An arginine, long, flexible and positively charged, projected from a helix beside a hydrophobic patch on the target, a DinB-like domain-containing protein. A 74-residue minibinder was modelled against this site. All structures and binding effects described here were computed, and none was measured.

Target sequence: MDLVLQQLQREIGEGLSGLDATQTQLRPSDDATRWSIQQIVEHLLLTYASTCGVFEARIEKKTPTKARPTMRQRAAQWLVLGVGYFPSGVKAPVGVMPGVVEVALSGEELTERAREALERLDRLAVEAERLFGRGRSVSHGVLGPLHVMQWRRFHLVHGEHHLKQVRAIRRANGL

Starting binder: QLDLRGLSLKARLLLLIYGDNGEEVDGDGRRRSSTATYDPATNTLTFTITYTDDDDNEVTQIIIADLDSDDPWN

Backbone model:
């Protein structure tokens, strides 16, 4: 597994460490409409699956995107991927919104699901990089065209953004 | 489309990330358009992004940002 995705996997495991299936249902204390810890992790899993689907489609077609980032997109990529800025208060797109939790999962079980999802993402990222080289990839709907390395960096920055959210819920509950 | 003089730093960074350029053309010749709408009653920015996906479907993304929230809950 690529070192960027290994770091993300390690940080997810650390953020969920020691939580039982009841504790993963905790939410910010004053807002039952907010995501539970399990829902935050399921949002991450949906984003990994979404990227996997985009890579699979380009691999099947054997055609990388020809798109080049605009000046605005280059600045946005530098801000988000270079600096690591991810804005607060932005609602997730519908396609990656977590559903109602049907089965409560422990931190260990969620960590295992994240490991499996990141291994799949890593295999597809390696295949895309092998087929299309370092200069070609698929476009992110917001950031524009990304190299495969930038996709790995995006998921790390996005994952760390949401792990702050998990840690805040833990701190509020003395965990 | 929006007057930046009255907007916070966060709002300006969101406009940079999500765009208020009208239309862009990607390297495949596909159009991407974005608009930003500010609601002062809720202090929110709403971005409407429309583009053609790899299967030639028109896709519209709506991104809602609460300028008062410090919460990383996206």
């Amino acid at each position: 597994m690529d070192l960027v995705l290994q770091q993300l996997q390690r940080e997810i495991g650390e953020g969920l460490s020691g939580l039982d299936a009841t504790q993963t249902q905790l939410r910010p204390s004053d807002d039952a409409t907010r995501w539970s810890i399990q829902q935050i992790v399921e949002h991450l899993l949906l984003t990994y699956a979404s990227t996997c689907g985009v890579f699979e489609a380009r691999i099947e077609k054997k055609t990388p995107t020809k798109a080049r980032p605009t000046m605005r997109q280059r600045a946005a990529q530098w801000l988000v991927l270079g600096v690591g800025y991810f804005p607060s208060g932005v609602k997730a797109p519908v396609g990656v919104m977590p559903g109602v939790v049907e089965v409560a999962l422990s931190g260990e079980e969620l960590t295992e699901r994240a490991r499996e999802a990141l291994e799949r993402l890593d295999r597809l990222a390696v295949e895309a990089e092998r087929l299309f080289g370092r200069g070609r990839s698929v476009s992110h709907g917001v950031l524009g065209p990304l190299h495969v390395m930038q996709w790995r960096r995006f998921h790390l920055v996005h994952g760390e953004h949401h792990l702050k959210q998990v840690r805040a819920i833990r701190r509020a509950n003395g965990l | 489309q929006l007057d930046l003089r009255g907007l916070s730093l966060k709002a300006r960074l969101l406009l940079l990330i999500y765009g208020d350029n009208g239309e862009e053309v990607d390297g495949d010749g596909r159009r991407r358009s974005s608009t930003a709408t500010y609601d002062p009653a809720t202090n929110t920015l709403t971005f409407t992004i429309t583009y053609t996906d790899d299967d030639d479907n028109e896709v519209t993304q709506i991104i809602i940002a609460d300028l008062d929230s410090d919460d990383p809950w996206n």

In the starting design, the binder's helix lay against the target's Ala75, Leu79, Val80, Tyr85 and Pro87, and its backbone hydrogen-bonded to the arginine, Arg72. An acidic binder loop faced Arg58 and Lys61. The binder's fourth strand paired with the target backbone at Gly89 and Lys91, and its tail reached Arg34, His161 and Gln165.

The first variant, Leu16Gly/Asp66Tyr, was predicted to impair binding. The binder's Leu16 had packed against the target's Ala75 and made a backbone hydrogen bond to Arg72; glycine did neither, and may also have loosened the helix. Tyr66 preserved the strand's backbone bond to Gly89. The starting design remained the current lead.

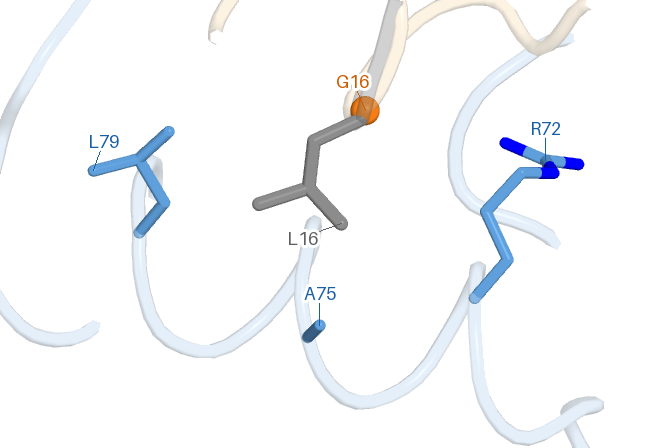
Leu16Gly near the target's Arg72, Ala75 and Leu79, with the old side chain gray, the new one orange and target residues blue. Only one of the repeated predictions is pictured each time, with dashes for its possible hydrogen bonds; the text follows the consensus of the predictions, so the two can differ.

With Asn21Asp/Ile64Leu, the modelled interface improved. Asn21 had no stable partner, whereas Asp21 hydrogen-bonded to the target's Thr70 and formed a salt bridge with Arg72, replacing one from the binder's Glu24. Leu64 kept the backbone bond to the target's Lys91 and added packing against it. The binder's Asp28 also gained a salt bridge to Arg58. The credit could not be divided, and both edits were carried forward.

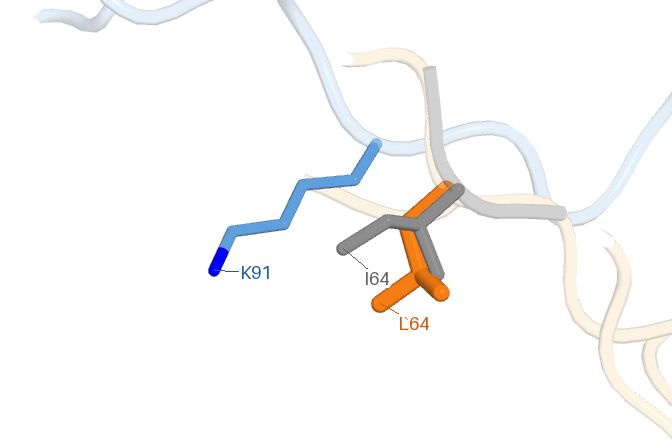
Ile64Leu beside the target's Lys91.

Glu24Asp/Asp70Thr was inferior by the score. Both binder positions only grazed the target, before and after. Elsewhere, the binder's Asp28 lost its links to the target's Arg58 and Thr65, while Asp26 left Ala67 for Arg58 and Lys61. This rearrangement may have been the cost.

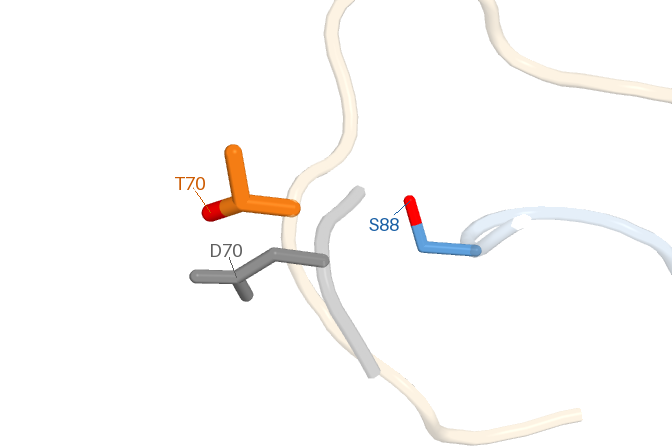
Asp70Thr near the target's Ser88.

Tyr18Ile/Asp56Val was computed to be unfavorable. Ile18 still packed against the target's Val142, as tyrosine had, but Val56 could not replace the aspartate's salt bridge to Lys61. The binder's Leu13 also slipped off Leu79. Either loss could have contributed.

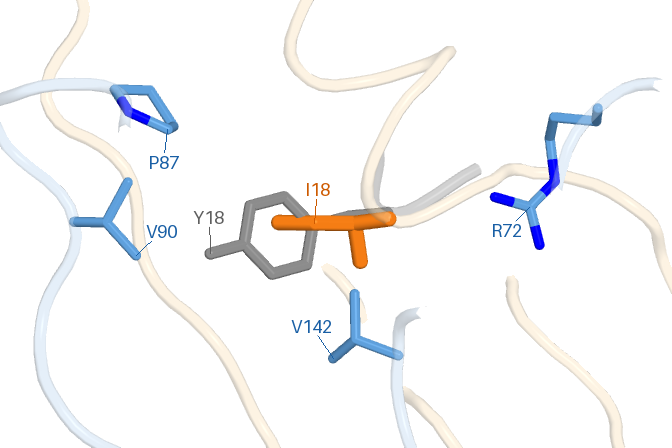
Tyr18Ile among the target's Arg72, Pro87, Val90 and Val142.

Asp28Trp/Ile63Pro was far less likely to bind, by the model, which could not place it reliably. In the current lead, Asp28 paired with the target's Arg58 and hydrogen-bonded to Thr65 and the Lys66 backbone, while Ile63 rested on Pro93. A bulky, neutral tryptophan probably suited that polar site poorly, and proline may have distorted the strand that paired with the target.

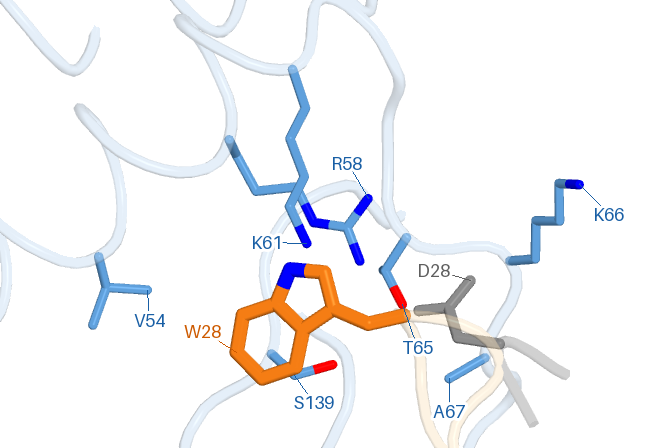
Asp28Trp laid onto the earlier pose, near the target's Arg58, Lys61, Thr65, Lys66 and Ala67.

Ile62Tyr/Asp70Ala left predicted binding essentially unchanged and was not kept. Old and new residues alike only brushed the target, at Pro93 and Ser88 respectively. The binder's Leu64 stopped packing against Lys91, which suggested that this contact mattered little.

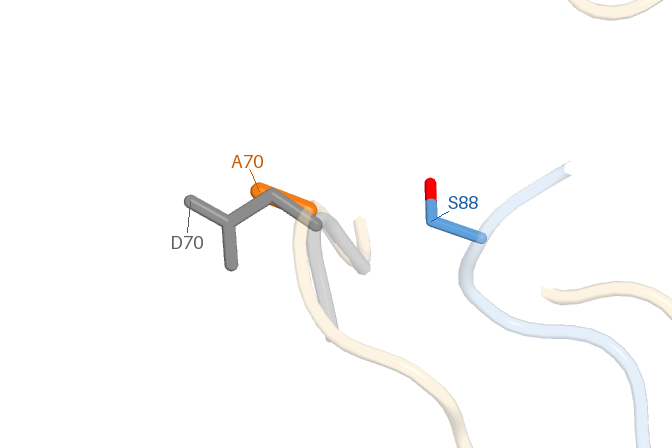
Asp70Ala near the target's Ser88.

Glu24Tyr/Pro72Asp was superior by the score. In place of a marginal glutamate, Tyr24 packed against the target's Thr70 and hydrogen-bonded to Gln73. In the binder's tail, Asp72 retained proline's packing against the target's His161 and Gln165 and added hydrogen bonds to both. The binder's Arg30 and Arg32 also no longer sat close to target arginines, plausibly easing repulsion. Either edit could have helped, and this variant became the current lead.

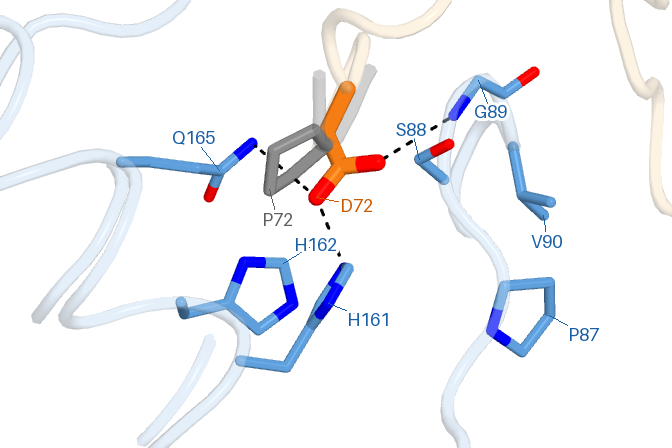
Pro72Asp beside the target's His161, His162 and Gln165.

The modelled interface deteriorated sharply with Asp26Ile/Asp72Thr. Ile26 lost the aspartate's packing against the target's Ala67, and the nearby Asp28 lost contacts with Thr65 and Lys66. The binder's Thr72 still packed against His161 and Gln165 but hydrogen-bonded only to Gln165, through its own backbone. Polar contacts thus thinned in separate regions, which may explain the size of the drop.

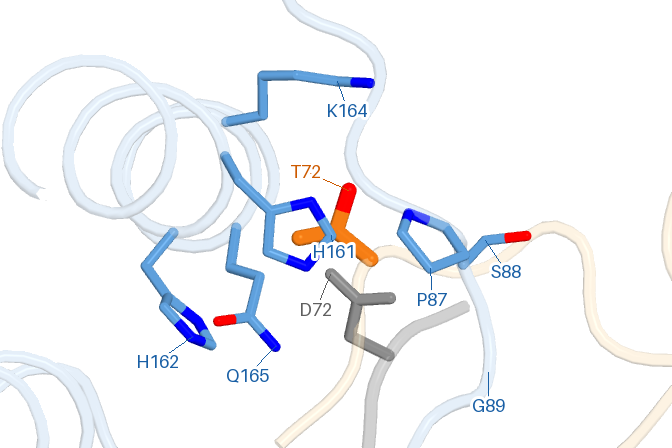
Asp72Thr beside the target's His161, Lys164 and Gln165.

Asp21Asn/Asn74Ile was predicted to impair binding severely. Asn21 hydrogen-bonded to the target's Arg72 but could not form a salt bridge. The binder's terminal residue left Trp35, packed against Phe86, Val90 and Lys91, and made backbone bonds to Val90, His43, His158 and His162. These new contacts did not rescue the variant. Since earlier designs had managed with Asn21, the relocated tail may have shared the blame with the lost charge.

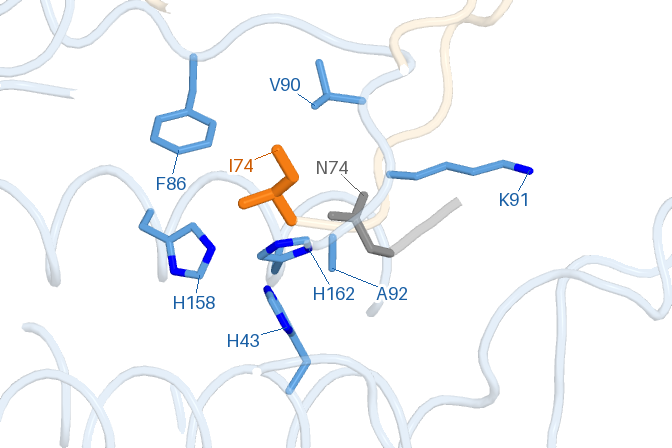
Asn74Ile, with the old binder laid onto the new pose, near the target's His43, Phe86, Val90, Lys91, His158 and His162.

By the model, Ile17Ala/Ser69Asn was less likely to bind. The binder's Ile17 had covered the target's Leu79, Val80, Tyr85 and Pro87. Alanine kept the backbone bond to Arg72 but was too short to reach this patch, the likeliest cause of the decline. Asn69 gained packing against the target's Gly89, evidently without compensating.

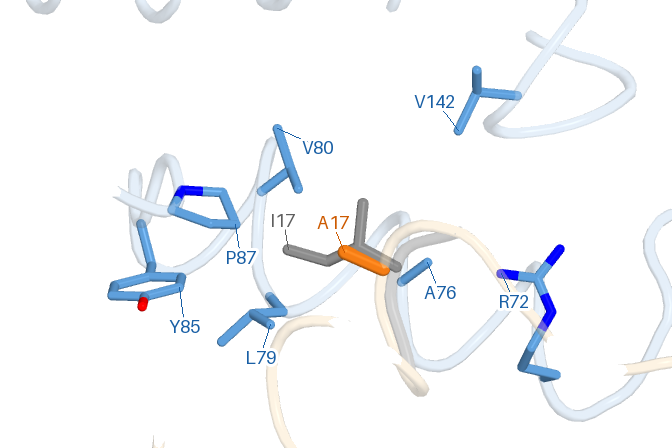
Ile17Ala facing the target's Arg72, Leu79, Val80, Tyr85 and Pro87.

Asp28Glu/Ile49Met was computed to be unfavorable. Glu28 kept the aspartate's interactions and also reached the target's Ala67, while Met49 packed against Val142, which isoleucine had only grazed. The binder's Tyr24 did lose its bond to Gln73, but the contacts offered no clear explanation.

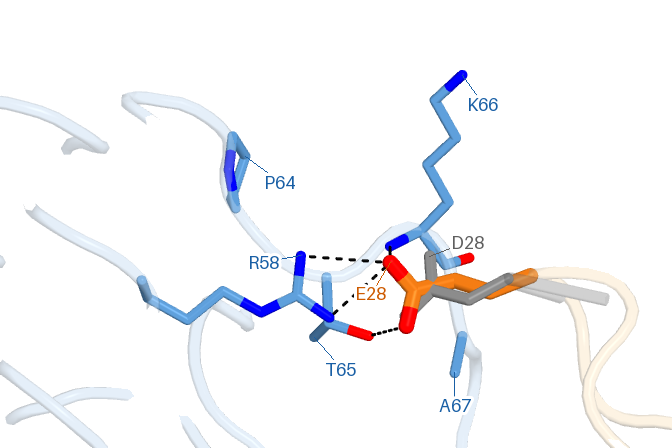
Asp28Glu among the target's Arg58, Thr65, Lys66 and Ala67.

Leu13Val/Asp70Tyr also proved inferior by the score. The binder's Leu13 had spanned the target's Leu79 and Tyr85, whereas the shorter valine, a poorer helix former, reached only Tyr85. Tyr70 remained peripheral, so reduced hydrophobic cover was the more plausible cause.

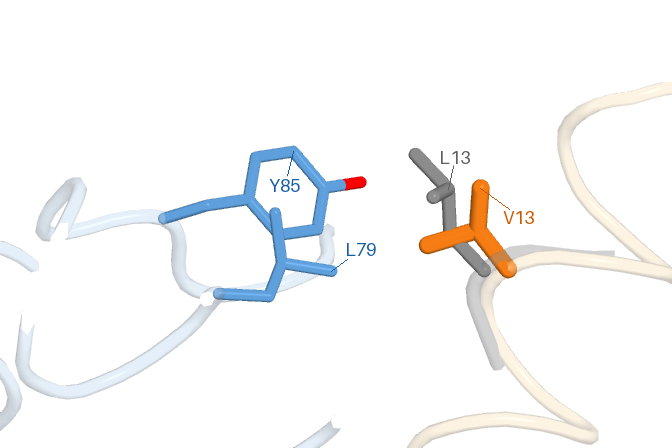
Leu13Val against the target's Leu79 and Tyr85.

Gly19Gln/Asp71Tyr was computed to be strongly unfavorable. Gln19 packed against the target's Arg72, which glycine had scarcely touched, but the backbone bonds from the binder's Leu16 and Ile17 to that arginine disappeared, as did Asp21's packing. Tyr71 gained contacts with the target's Trp35 and Gln165 but gave up the salt bridge to Arg34. Disturbance at either arginine could have driven the result.

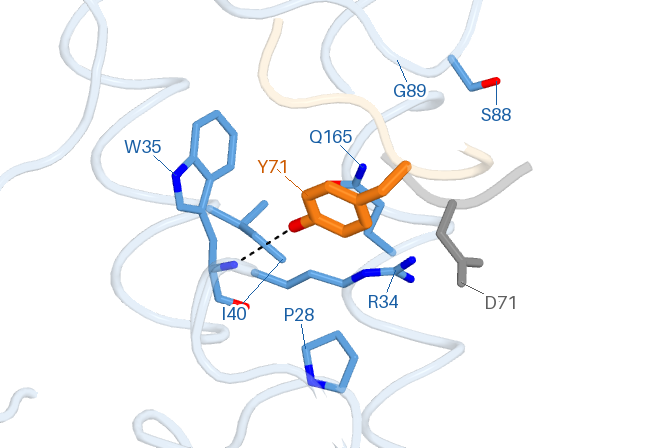
Asp71Tyr near the target's Arg34, Trp35, Gly89 and Gln165.

After Leu64Thr/Trp73Phe, the modelled interface neither improved nor deteriorated appreciably, and the current lead stood. Thr64 kept the backbone bond to the target's Lys91, consistent with a role played mainly by the main chain. The binder's aromatic residue at position 73 traded packing on Lys91 for packing on Pro28 and Arg34.

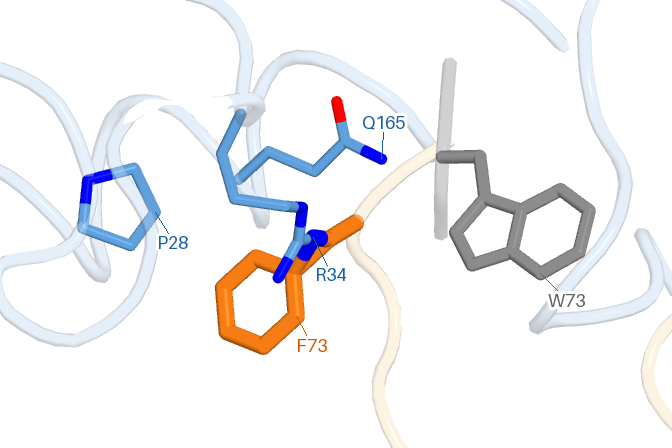
Trp73Phe, with the old binder laid onto the new pose, near the target's Pro28, Arg34 and Gln165.

Lys10Ala/Asn74Asp was predicted to impair binding. Alanine removed the hydrogen bond from the binder's Lys10 to the backbone of the target's Ser88. Asp74 left Trp35 to form a salt bridge with Lys91, and the binder's Asp72 stopped packing against Gln165. The new charge pair apparently did not offset these losses.

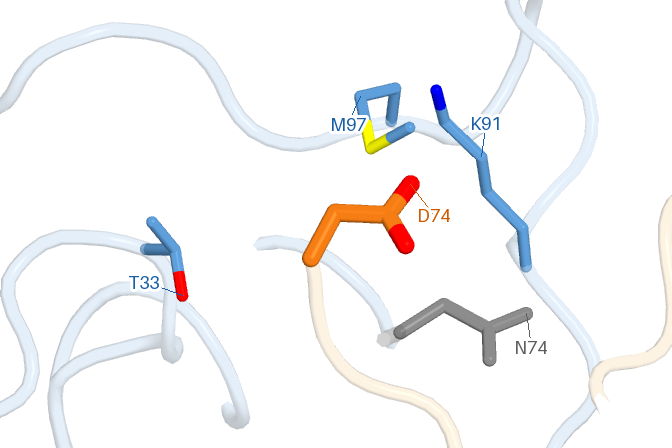
Asn74Asp, with the old binder laid onto the new pose, near the target's Thr33, Lys91 and Met97.

The best design overall carried Asn21Asp/Glu24Tyr/Ile64Leu/Pro72Asp. It was far superior to the start by the score, and its interface was predicted with confidence.

Final binder: QLDLRGLSLKARLLLLIYGDDGEYVDGDGRRRSSTATYDPATNTLTFTITYTDDDDNEVTQIILADLDSDDDWN

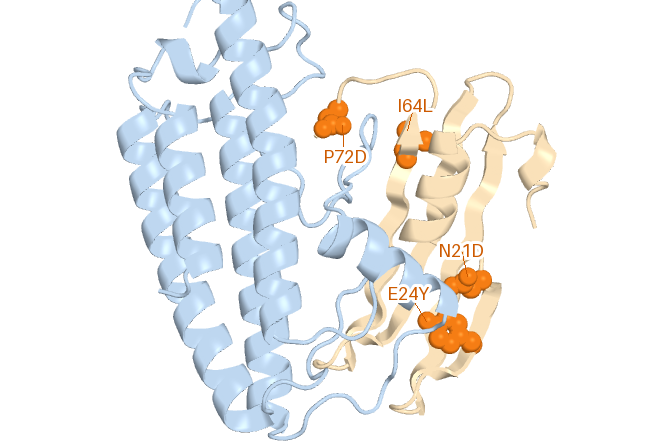
The final complex, with the target pale blue, the binder pale orange and side chains that differ from the start as orange spheres.

Because edits came in pairs, the preferences at single positions remained inferences. The predictions favored substantial aliphatic side chains at binder positions 13, 16 and 17 over the target's hydrophobic patch, with Lys10 reaching Ser88. Around this core they favored aspartates: at 21 for the target's Arg72, at 28 and 54 for Arg58, at 71 for Arg34, and at 72 for His161 and Gln165. Tyrosine at binder position 24 suited the target's Thr70 and Gln73. Positions 64 and 66 contributed mainly backbone pairing, while 62, 64, 70 and 73 tolerated at least one substitution.

The predictions disfavored shortening the helix's hydrophobic side chains, neutralizing the well-placed aspartates, crowding the target's Arg72 and putting proline in the pairing strand. Extra contacts gained by relocating the binder's terminal residue came with no predicted benefit.